The target was 4-diphosphocytidyl-2-C-methyl-D-erythritol kinase from Bacteroidales, an enzyme of the non-mevalonate pathway to isoprenoid precursors. The site spanned helices and adjoining loops, where nonpolar side chains lay among charged ones.

Target sequence: MVVYPNVKINLGLSVLRRRPDGYHDIETLFVPYFGMTDVLEIVPSDKLRFVPSDNVTWQDDLTLRAYSLLKSDFDLPPVEIRLEKRTAVGAGLGGGSADAAFTLMALTEMFQLGLEDWQLADYAACLGSDCPIFIYNRPMFGEGRGDRLSDYDLDLSGYEIRVEVPEGVRVSTSEAYSRVIPRERLALPPLREALRYPVEMWPDVLFNDFETSVFPIHPEVERLKARFYADGAVYASMSGSGSAVFGLFRK

Starting sequence of the 68-residue minibinder: MSKEMKLLLLKFRLAHKLESAEATFNIYADDYDEMSKEERIEKLEQLEKYLNEAKEIIEQMIEVEKEN

A model of the two together, with the target as the first chain:
Amino acid sequence: MVVYPNVKINLGLSVLRRRPDGYHDIETLFVPYFGMTDVLEIVPSDKLRFVPSDNVTWQDDLTLRAYSLLKSDFDLPPVEIRLEKRTAVGAGLGGGSADAAFTLMALTEMFQLGLEDWQLADYAACLGSDCPIFIYNRPMFGEGRGDRLSDYDLDLSGYEIRVEVPEGVRVSTSEAYSRVIPRERLALPPLREALRYPVEMWPDVLFNDFETSVFPIHPEVERLKARFYADGAVYASMSGSGSAVFGLFRK
Amino acid sequence: MSKEMKLLLLKFRLAHKLESAEATFNIYADDYDEMSKEERIEKLEQLEKYLNEAKEIIEQMIEVEKEN
């Protein structure tokens, strides 16, 4: 079975407050992006095997964990998992989370496990907070740690999404959180309110809060965002904690 | 666009830019001993850039406030 795990972008990302447990409450709109995909092949095998590409050592663990998680509840035959990693690792696009979620869905189909999307999303949540979005794979508003999802009626049909990853730039989640100022201290609009403005106004109202902590350390990401506007983007933003940048261009 | 809407959008831009400036200063202050001389200068130049952008936004807000 061959599948093509896609990535996502974030339309806005608000860091609302630091929780007592040390995590942060956030809000974001997850939007699937189909212009970048990995290639994931799963075939029956005599032993559980993983066939990596050069740049997926930590991703191997997550797709194998997806198999092991389902194996714990079902009598799965052994498989060979072949992953060709085409999407940039650790770029704020969720490519590894997508690979894990697509592994769950592929195994469910291959072995006719009869799992519904909400059951698959529960399995995906065990693998990572960003994994459940790829089970649904449609625009969804994320709250809490980004793990509380709800449908969002988004119409971007008049726009083309372009995504670029700056070469040689990696931003850790810890680095992105290190100096972010929680929104409850700022006079910025709530994410749902910002999204109701026309797209032409989004540069003034729809922010990714990680930009304020990431751009000072990685000014090349800021320059990429500025270049999207110079190229005619109506809106541009860093995705997630970076370093990927996307832009909306009129068709 | 109404005067009220212009001021609202400028306020949002200003708040975001002031946060960028604060974050940049915090890096300079907190990481001072770990940075080279060249890196320290770069952070101060980046802070100056953000403060100049904030100043331009404030100038626009003043002009909008003067509208009838």
């Amino acid at each position: 079975m061959v599948v093509y795990p896609n990535v996502k972008i974030n339309l806005g990302l608000s860091v609302l407050r630091r929780r007592p447990d040390g995590y942060h409450d956030i809000e974001t709109l997850f939007v699937p992006y189909f212009g970048m995909t990995d290639v994931l092949e799963i075939v029956p095998s005599d032993k559980l095997r993983f066939v990596p590409s050069d740049n997926v050592t930590w991703q191997d663990d997550l797709t194998l964990r997806a198999y092991s998680l389902l194996k714990s509840d079902f009598d799965l035959p052994p498989v060979e998992i072949r992953l060709e990693k085409r999407t940039a690792v650790g770029a704020g696009l969720g490519g590894g989370s997508a690979d894990a979620a697509f592994t769950l869905m592929a195994l469910t189909e291959m072995f006719q496990l009869g799992l519904e999307d909400w059951q698959l999303a529960d399995y995906a949540a065990c693998l990572g907070s960003d994994c459940p979005i790829f089970i649904y794979n449609r625009p969804m508003f994320g709250e809490g740690r980004g793990d509380r999802l709800s449908d969002y009626d988004l119409d971007l049909s008049g726009y083309e999404i372009r995504v670029e990853v700056p070469e040689g730039v990696r931003v850790s989640t810890s680095e992105a959180y290190s100096r972010v100022i929680p929104r409850e201290r700022l006079a910025l609009p709530p994410l749902r309110e910002a999204l109701r403005y026309p797209v032409e106004m989004w540069p003034d109202v729809l922010f990714n809060d990680f930009e304020t902590s990431v751009f000072p350390i990685h000014p090349e990401v800021e320059r990429l965002k500025a270049r999207f506007y110079a190229d005619g983007a109506v809106y541009a933003s860093m995705s997630g904690s970076g370093s990927a940048v996307f832009g909306l261009f009129r068709k | 666009m109404s005067k009220e809407m212009k001021l609202l959008l400028l306020k949002f831009r200003l708040a975001h830019k002031l946060e960028s400036a604060e974050a940049t200063f915090n890096i300079y202050a907190d990481d001072y001993d770990e940075m080279s001389k060249e890196e320290r200068i770069e952070k101060l130049e980046q802070l100056e850039k953000y403060l100049n952008e904030a100043k331009e936004i404030i100038e626009q807000m003043i002009e909008v406030e003067k509208e009838n």

All structures and outcomes described here were computed from models of the interface, and none was measured.

In the starting design, which served as the first lead, binder helix 1 supplied most of the interface. Its Phe12 rested against target Ala187, Leu188, Pro189 and Val205, and its Asp31 formed a salt bridge with target Arg179. From helix 2, binder Lys49 and Tyr50 engaged target Glu222. All mutations were made in the binder.

D30N made no appreciable difference to predicted binding. Neither aspartate nor asparagine at this helix 1 position kept steady contact with the target, so the charge appeared dispensable in this setting. The lead was unchanged.

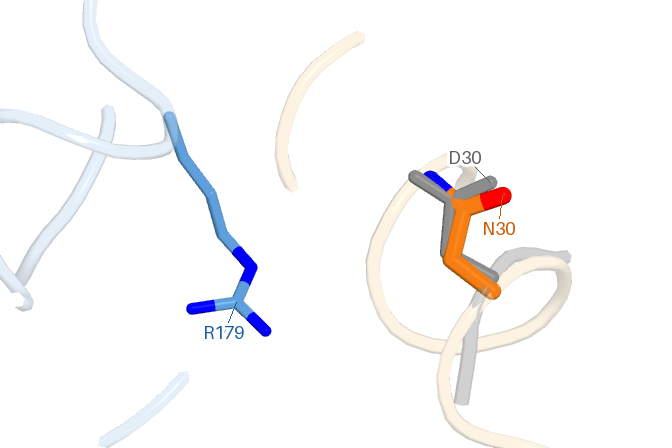
D30N near target Arg179, with the old side chain in gray, the new one in orange and the target in blue. In every panel, a dashed line is a polar contact in that particular model; the text follows the consensus of the predictions, so the two can differ.

Against the target, the E42Y/Y50F form was predicted to perform worse than the current lead and was set aside. On helix 2, binder Glu42 had only grazed target Pro219, whereas binder Tyr50 had hydrogen-bonded to target Glu222. Phenylalanine lacks the hydroxyl for that bond, but the variant could not be placed reliably, and either mutation could have been responsible.

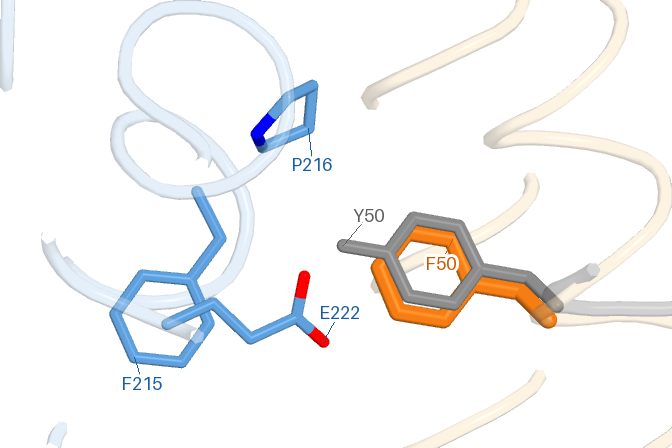
Y50F with target Phe215, Pro216 and Glu222.

The F12Y/K37E substitutions were about neutral for modelled affinity and were not kept. Binder Tyr12 preserved the ring's packing against target Leu188, Pro189 and Val205, though not Ala187, suggesting that either aromatic residue suited this patch. Position 37 on helix 2 made no lasting contact as lysine or as glutamate.

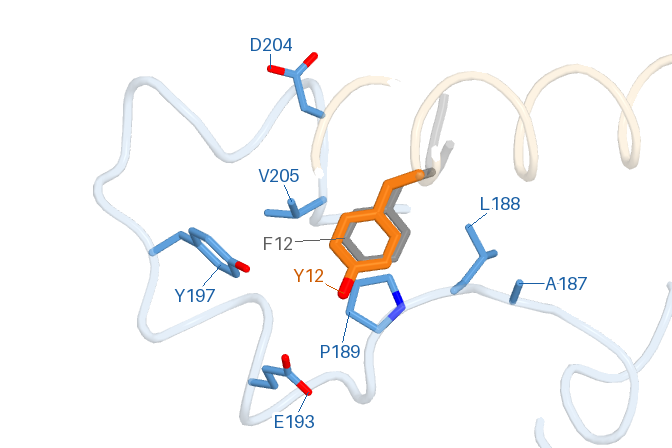
F12Y with target Ala187, Leu188, Pro189 and Val205.

For L8F/T24E, predicted binding was lower, and the lead stood. On helix 1, binder Leu8 had scarcely reached target Tyr197, while binder Thr24 had rested on target Pro216. A longer, charged side chain may have fitted poorly against that proline, but without a credible model of the complex neither mutation could be singled out.

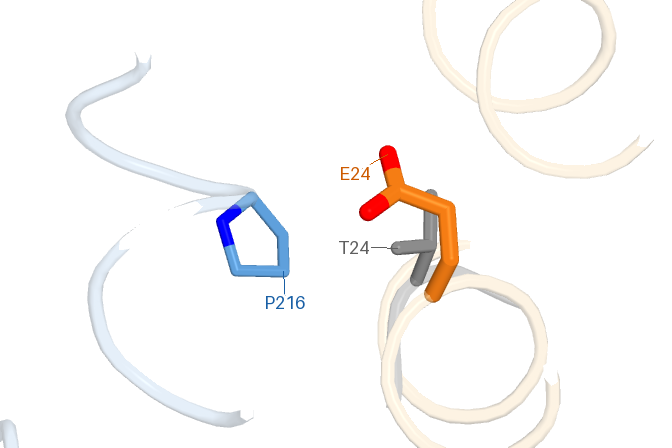
T24E beside target Pro216.

Within helix 1, the L8P/A23F changes decreased the binder's expected affinity and were discarded. Both original residues had made only marginal contact, binder Leu8 with target Tyr197 and binder Ala23 with target Arg179 and Thr212. No dependable bound arrangement emerged. Proline tends to disrupt helices, and phenylalanine might have crowded the interface.

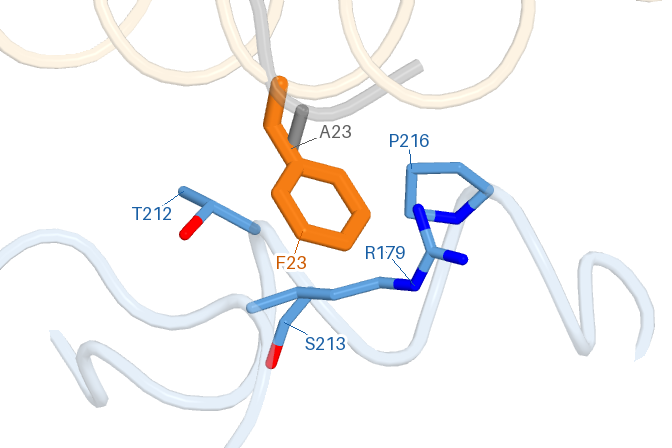
A23F with target Arg179, Thr212, Ser213 and Pro216.

The K49Y variant was predicted to bind the target less well, and binder Lys49 was retained. Tyrosine could not reproduce its salt bridge from helix 2 to target Glu222. That loss was a plausible cause, although the variant's position on the target was uncertain.

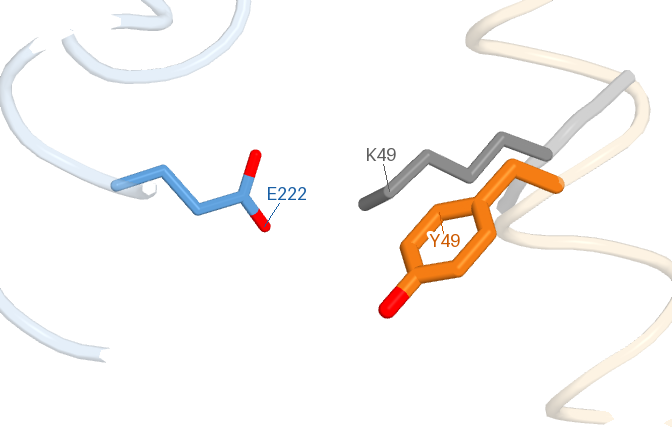
K49Y beside target Glu222.

H16T/I27D made modelled binding weaker and was not carried forward. On helix 1, binder His16 had lain against target Phe207, and binder Ile27 against target Arg179, Pro216 and Ile217. The new contacts could not be established with confidence. Shortening one side chain or placing a charge beside nonpolar residues could each have been costly.

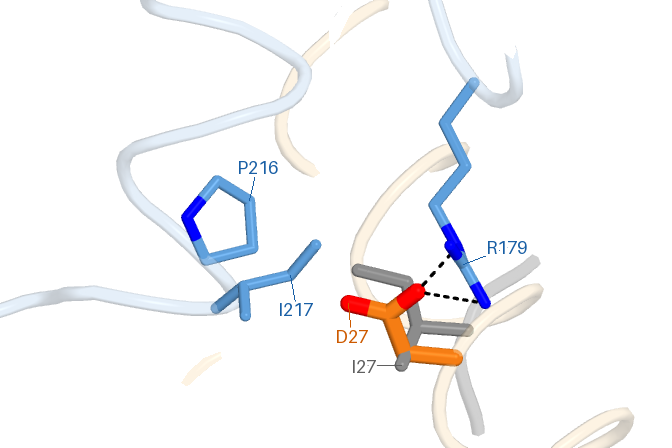
I27D with target Arg179, Pro216 and Ile217.

Against the target, the D30E form was predicted to perform on a par with the current lead, which it did not replace. The longer acid brushed target Arg179, which aspartate had not steadily reached, but apparently too lightly to matter.

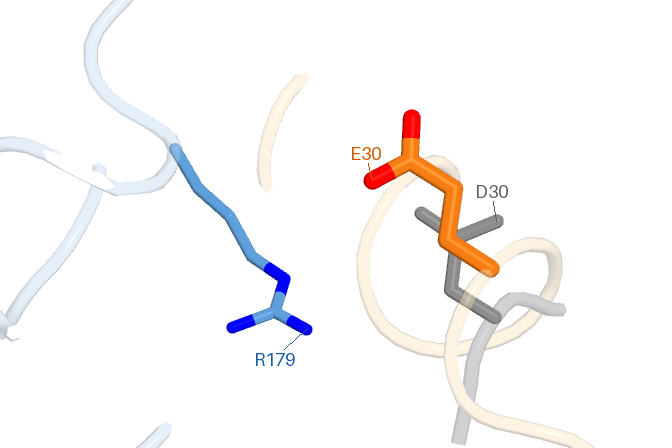
D30E near target Arg179.

The N26Y substitution was roughly neutral for computed affinity and was not adopted. Both side chains at this helix 1 position only skimmed target Arg179. Binder Phe12 gained contact with target Phe207, without evident benefit.

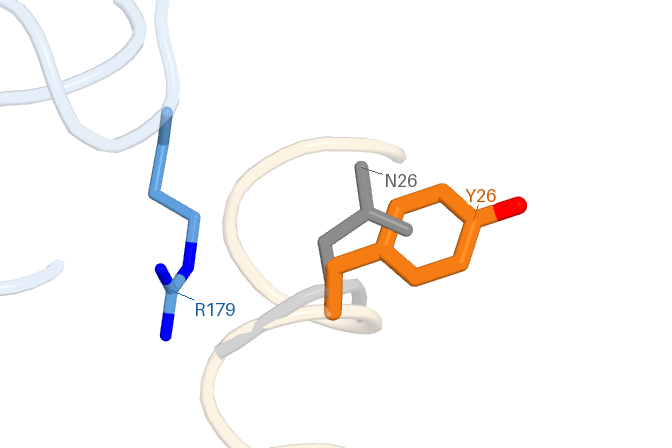
N26Y near target Arg179.

For E19Q, predicted binding was higher, and the variant became the current lead. Binder Glu19 on helix 1 had sat against target Ile181, Leu186 and Thr212. Glutamine kept that packing and added a hydrogen bond to the Ile181 backbone. A neutral amide, able to donate hydrogen bonds, probably suited these largely nonpolar surroundings better than a carboxylate. Nearby, binder Ser20 met target Thr212, and binder Glu22 gained a salt bridge to target Arg185.

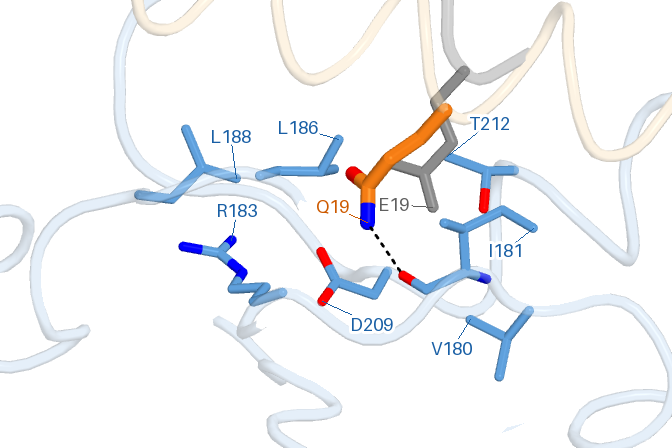
E19Q with target Ile181, Leu186 and Thr212.

Within the binder, the Q19A change greatly increased predicted affinity and was carried forward. Alanine gave up the hydrogen bond but still touched target Ile181, Leu186 and Thr212, while binder Ala15 gained packing against target Ala187. The bond was evidently dispensable. The order of alanine, then glutamine, then glutamate suggested a preference for a small, uncharged residue, perhaps because it let the helix settle closer to the target loop.

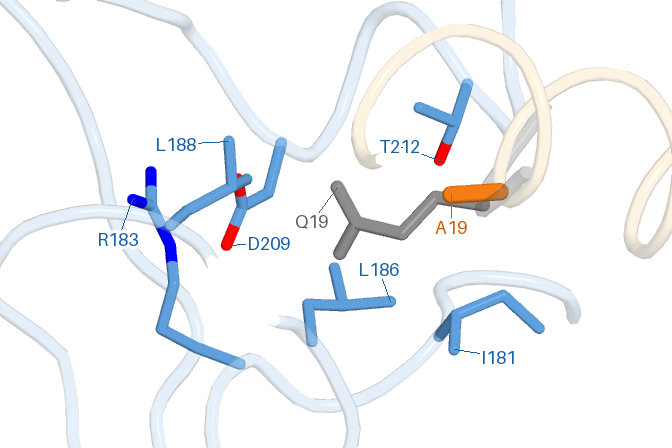
Q19A with target Ile181, Leu186 and Thr212.

The E22M/Q46N variant was expected to bind less well than the current lead and was dropped. Binder Met22 on helix 1 still lay against target Ile181 but forfeited the salt bridge to Arg185. On helix 2, binder Gln46 had hydrogen-bonded to the backbone of target Phe215 and rested on Pro216, whereas the shorter asparagine only grazed the proline. Binder Ala15 and Ala19 also lost packing against target Ala187 and Ile181, respectively, so no single loss could be blamed.

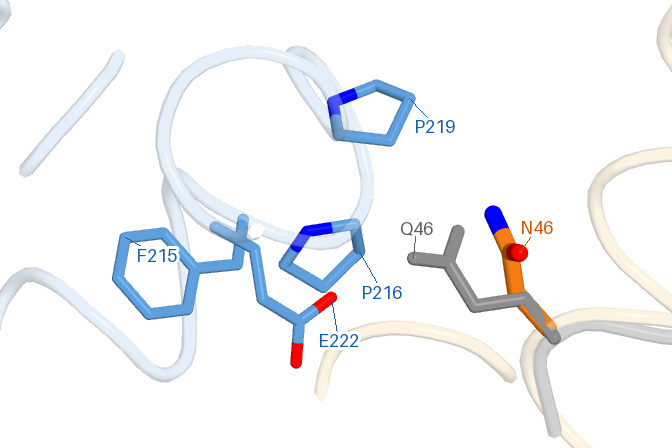
Q46N with target Phe215 and Pro216.

A15M/K43Y left predicted binding about the same, and the lead was retained. Binder Met15 on helix 1 added target Leu186 to alanine's contacts with Ala187 and Leu188. On helix 2, binder Tyr43 leaned on target Pro216 in place of lysine's hydrogen bond to its backbone. The effects may have cancelled, or both may have been small.

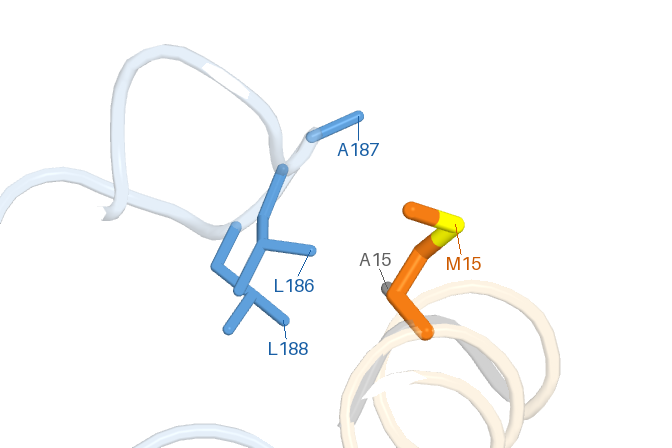
A15M with target Leu186, Ala187 and Leu188.

Against the target, the N26Q form was computed to perform worse than the current lead and was rejected. Binder Asn26 had lightly touched target Arg179 and Ile181, and glutamine brushed only Arg179. The cost may have been indirect, since binder Ala19 lost contact with target Ile181 and binder Glu22 lost its salt bridge to target Arg185. New packing of binder Phe12 against target Phe207 and binder His16 against target Thr212 apparently did not compensate.

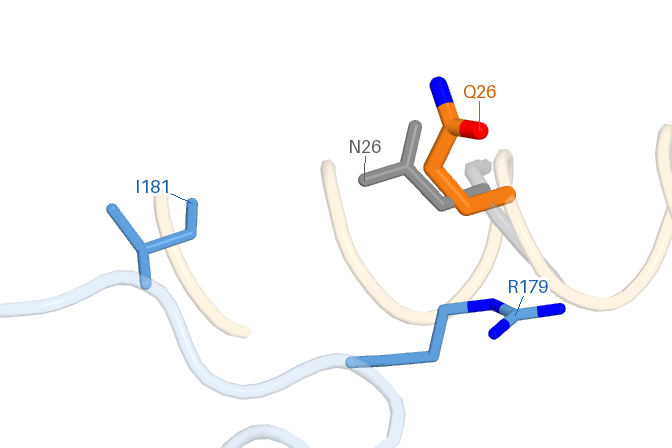
N26Q with target Arg179 and Ile181.

The E22W/D30L substitutions reduced modelled affinity and were not kept. In the current lead, binder Glu22 and Asp30 formed salt bridges with target Arg185 and Arg179, respectively. Tryptophan lay against target Ile181 and leucine against Arg179, but both bridges disappeared, as did the contact of binder Ala19 with target Ile181. Nonpolar bulk seemed a poor replacement for charge pairing at one or both positions.

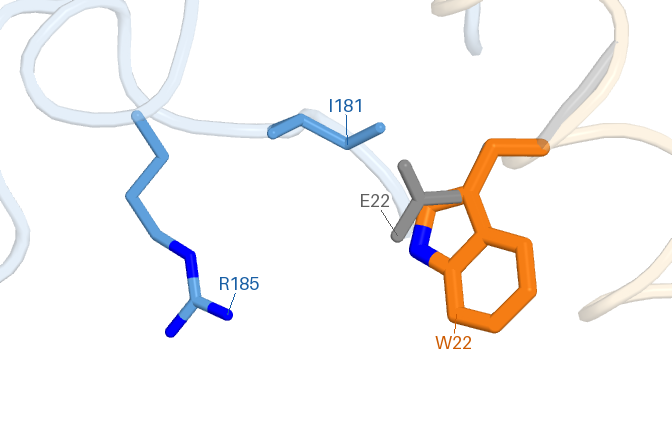
E22W with target Ile181 and Arg185.

For A15S/H16F, predicted binding was higher, and both helix 1 mutations entered the lead. Binder Ser15 kept alanine's packing against target Ala187, though not Leu188, and added a hydrogen bond to the Ala187 backbone. Where binder His16 had met only target Phe207, the larger, more hydrophobic phenylalanine also reached Leu188, Asn208, Glu211 and Thr212. The new bond, the fuller packing or both could have accounted for the gain.

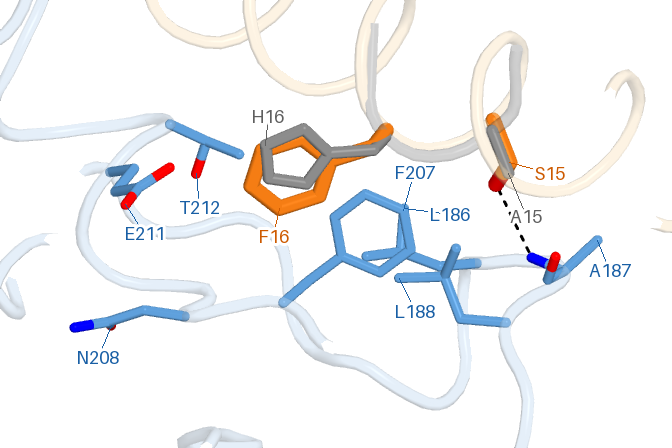
H16F and A15S with target Ala187, Leu188, Phe207, Asn208, Glu211 and Thr212.

Within the binder, the A23I/Q46A changes increased expected affinity and were both retained. Binder Ala23 on helix 1 had hardly reached target Arg179, Ile181, Thr212 and Ser213, whereas isoleucine packed against them, plausibly filling a gap. Binder Ala46 on helix 2 gave up glutamine's contacts with target Phe215 and Pro216. Elsewhere, binder Ser15 gained packing against target Leu188, while binder Ala19 and Ile27 lost it against target Ile181 and Pro216, respectively. The contacts pointed toward the isoleucine, but neither mutation was tested alone.

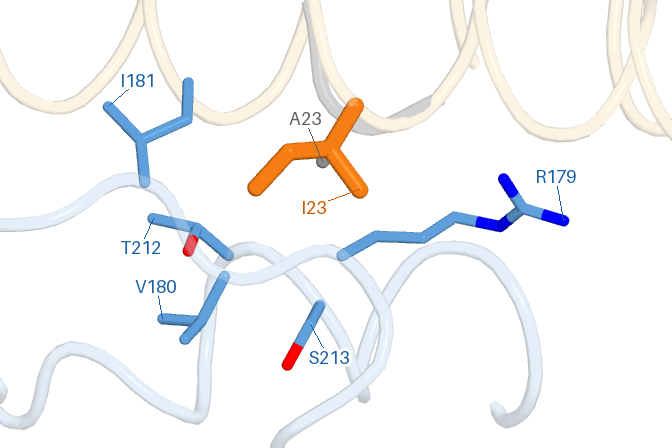
A23I with target Arg179, Ile181, Thr212 and Ser213.

This last variant ranked best overall. It differed from the start by A15S, H16F, E19A, A23I and Q46A, and was predicted to bind far better, through a confidently modelled interface.

Final sequence: MSKEMKLLLLKFRLSFKLASAEITFNIYADDYDEMSKEERIEKLEALEKYLNEAKEIIEQMIEVEKEN

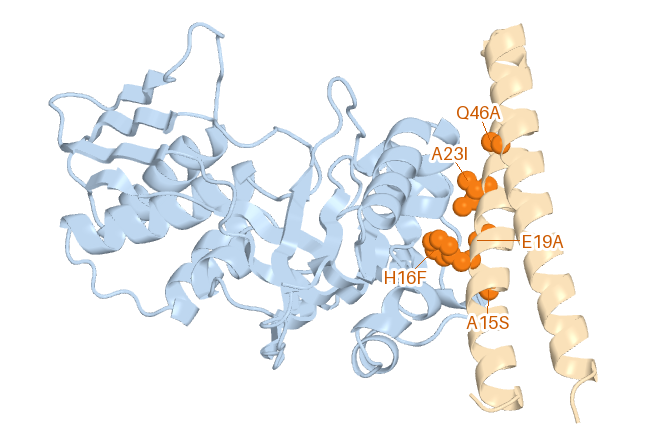
The final complex, with the target in pale blue, the binder in pale orange and the side chains that differ from the start as orange spheres.

Taken together, the predictions favored an interface carried by binder helix 1, with side chains sized to the surface opposite. Position 12 accepted phenylalanine or tyrosine against target Leu188, Pro189 and Val205. The clearest preference was for a small, uncharged residue at position 19, beside target Leu186. Phenylalanine at 16 near target Phe207, serine at 15 bonding to the target Ala187 backbone, and isoleucine at 23 between target Ile181 and Thr212 were also favored, although only as members of paired mutations. Binder Thr24 and Ile27 covered target Pro216 and Ile217.

Around this packing, the models favored complementary polar groups: acids at binder position 22 for target Arg185 and at 30 and 31 for target Arg179, with binder Lys49 and Tyr50 facing target Glu222. They disfavored glutamate at binder position 19, glutamine at 26 and tyrosine at 49. Less directly, the paired mutations argued against proline within helix 1, acids facing target Pro216, and exchanging salt bridges for nonpolar bulk.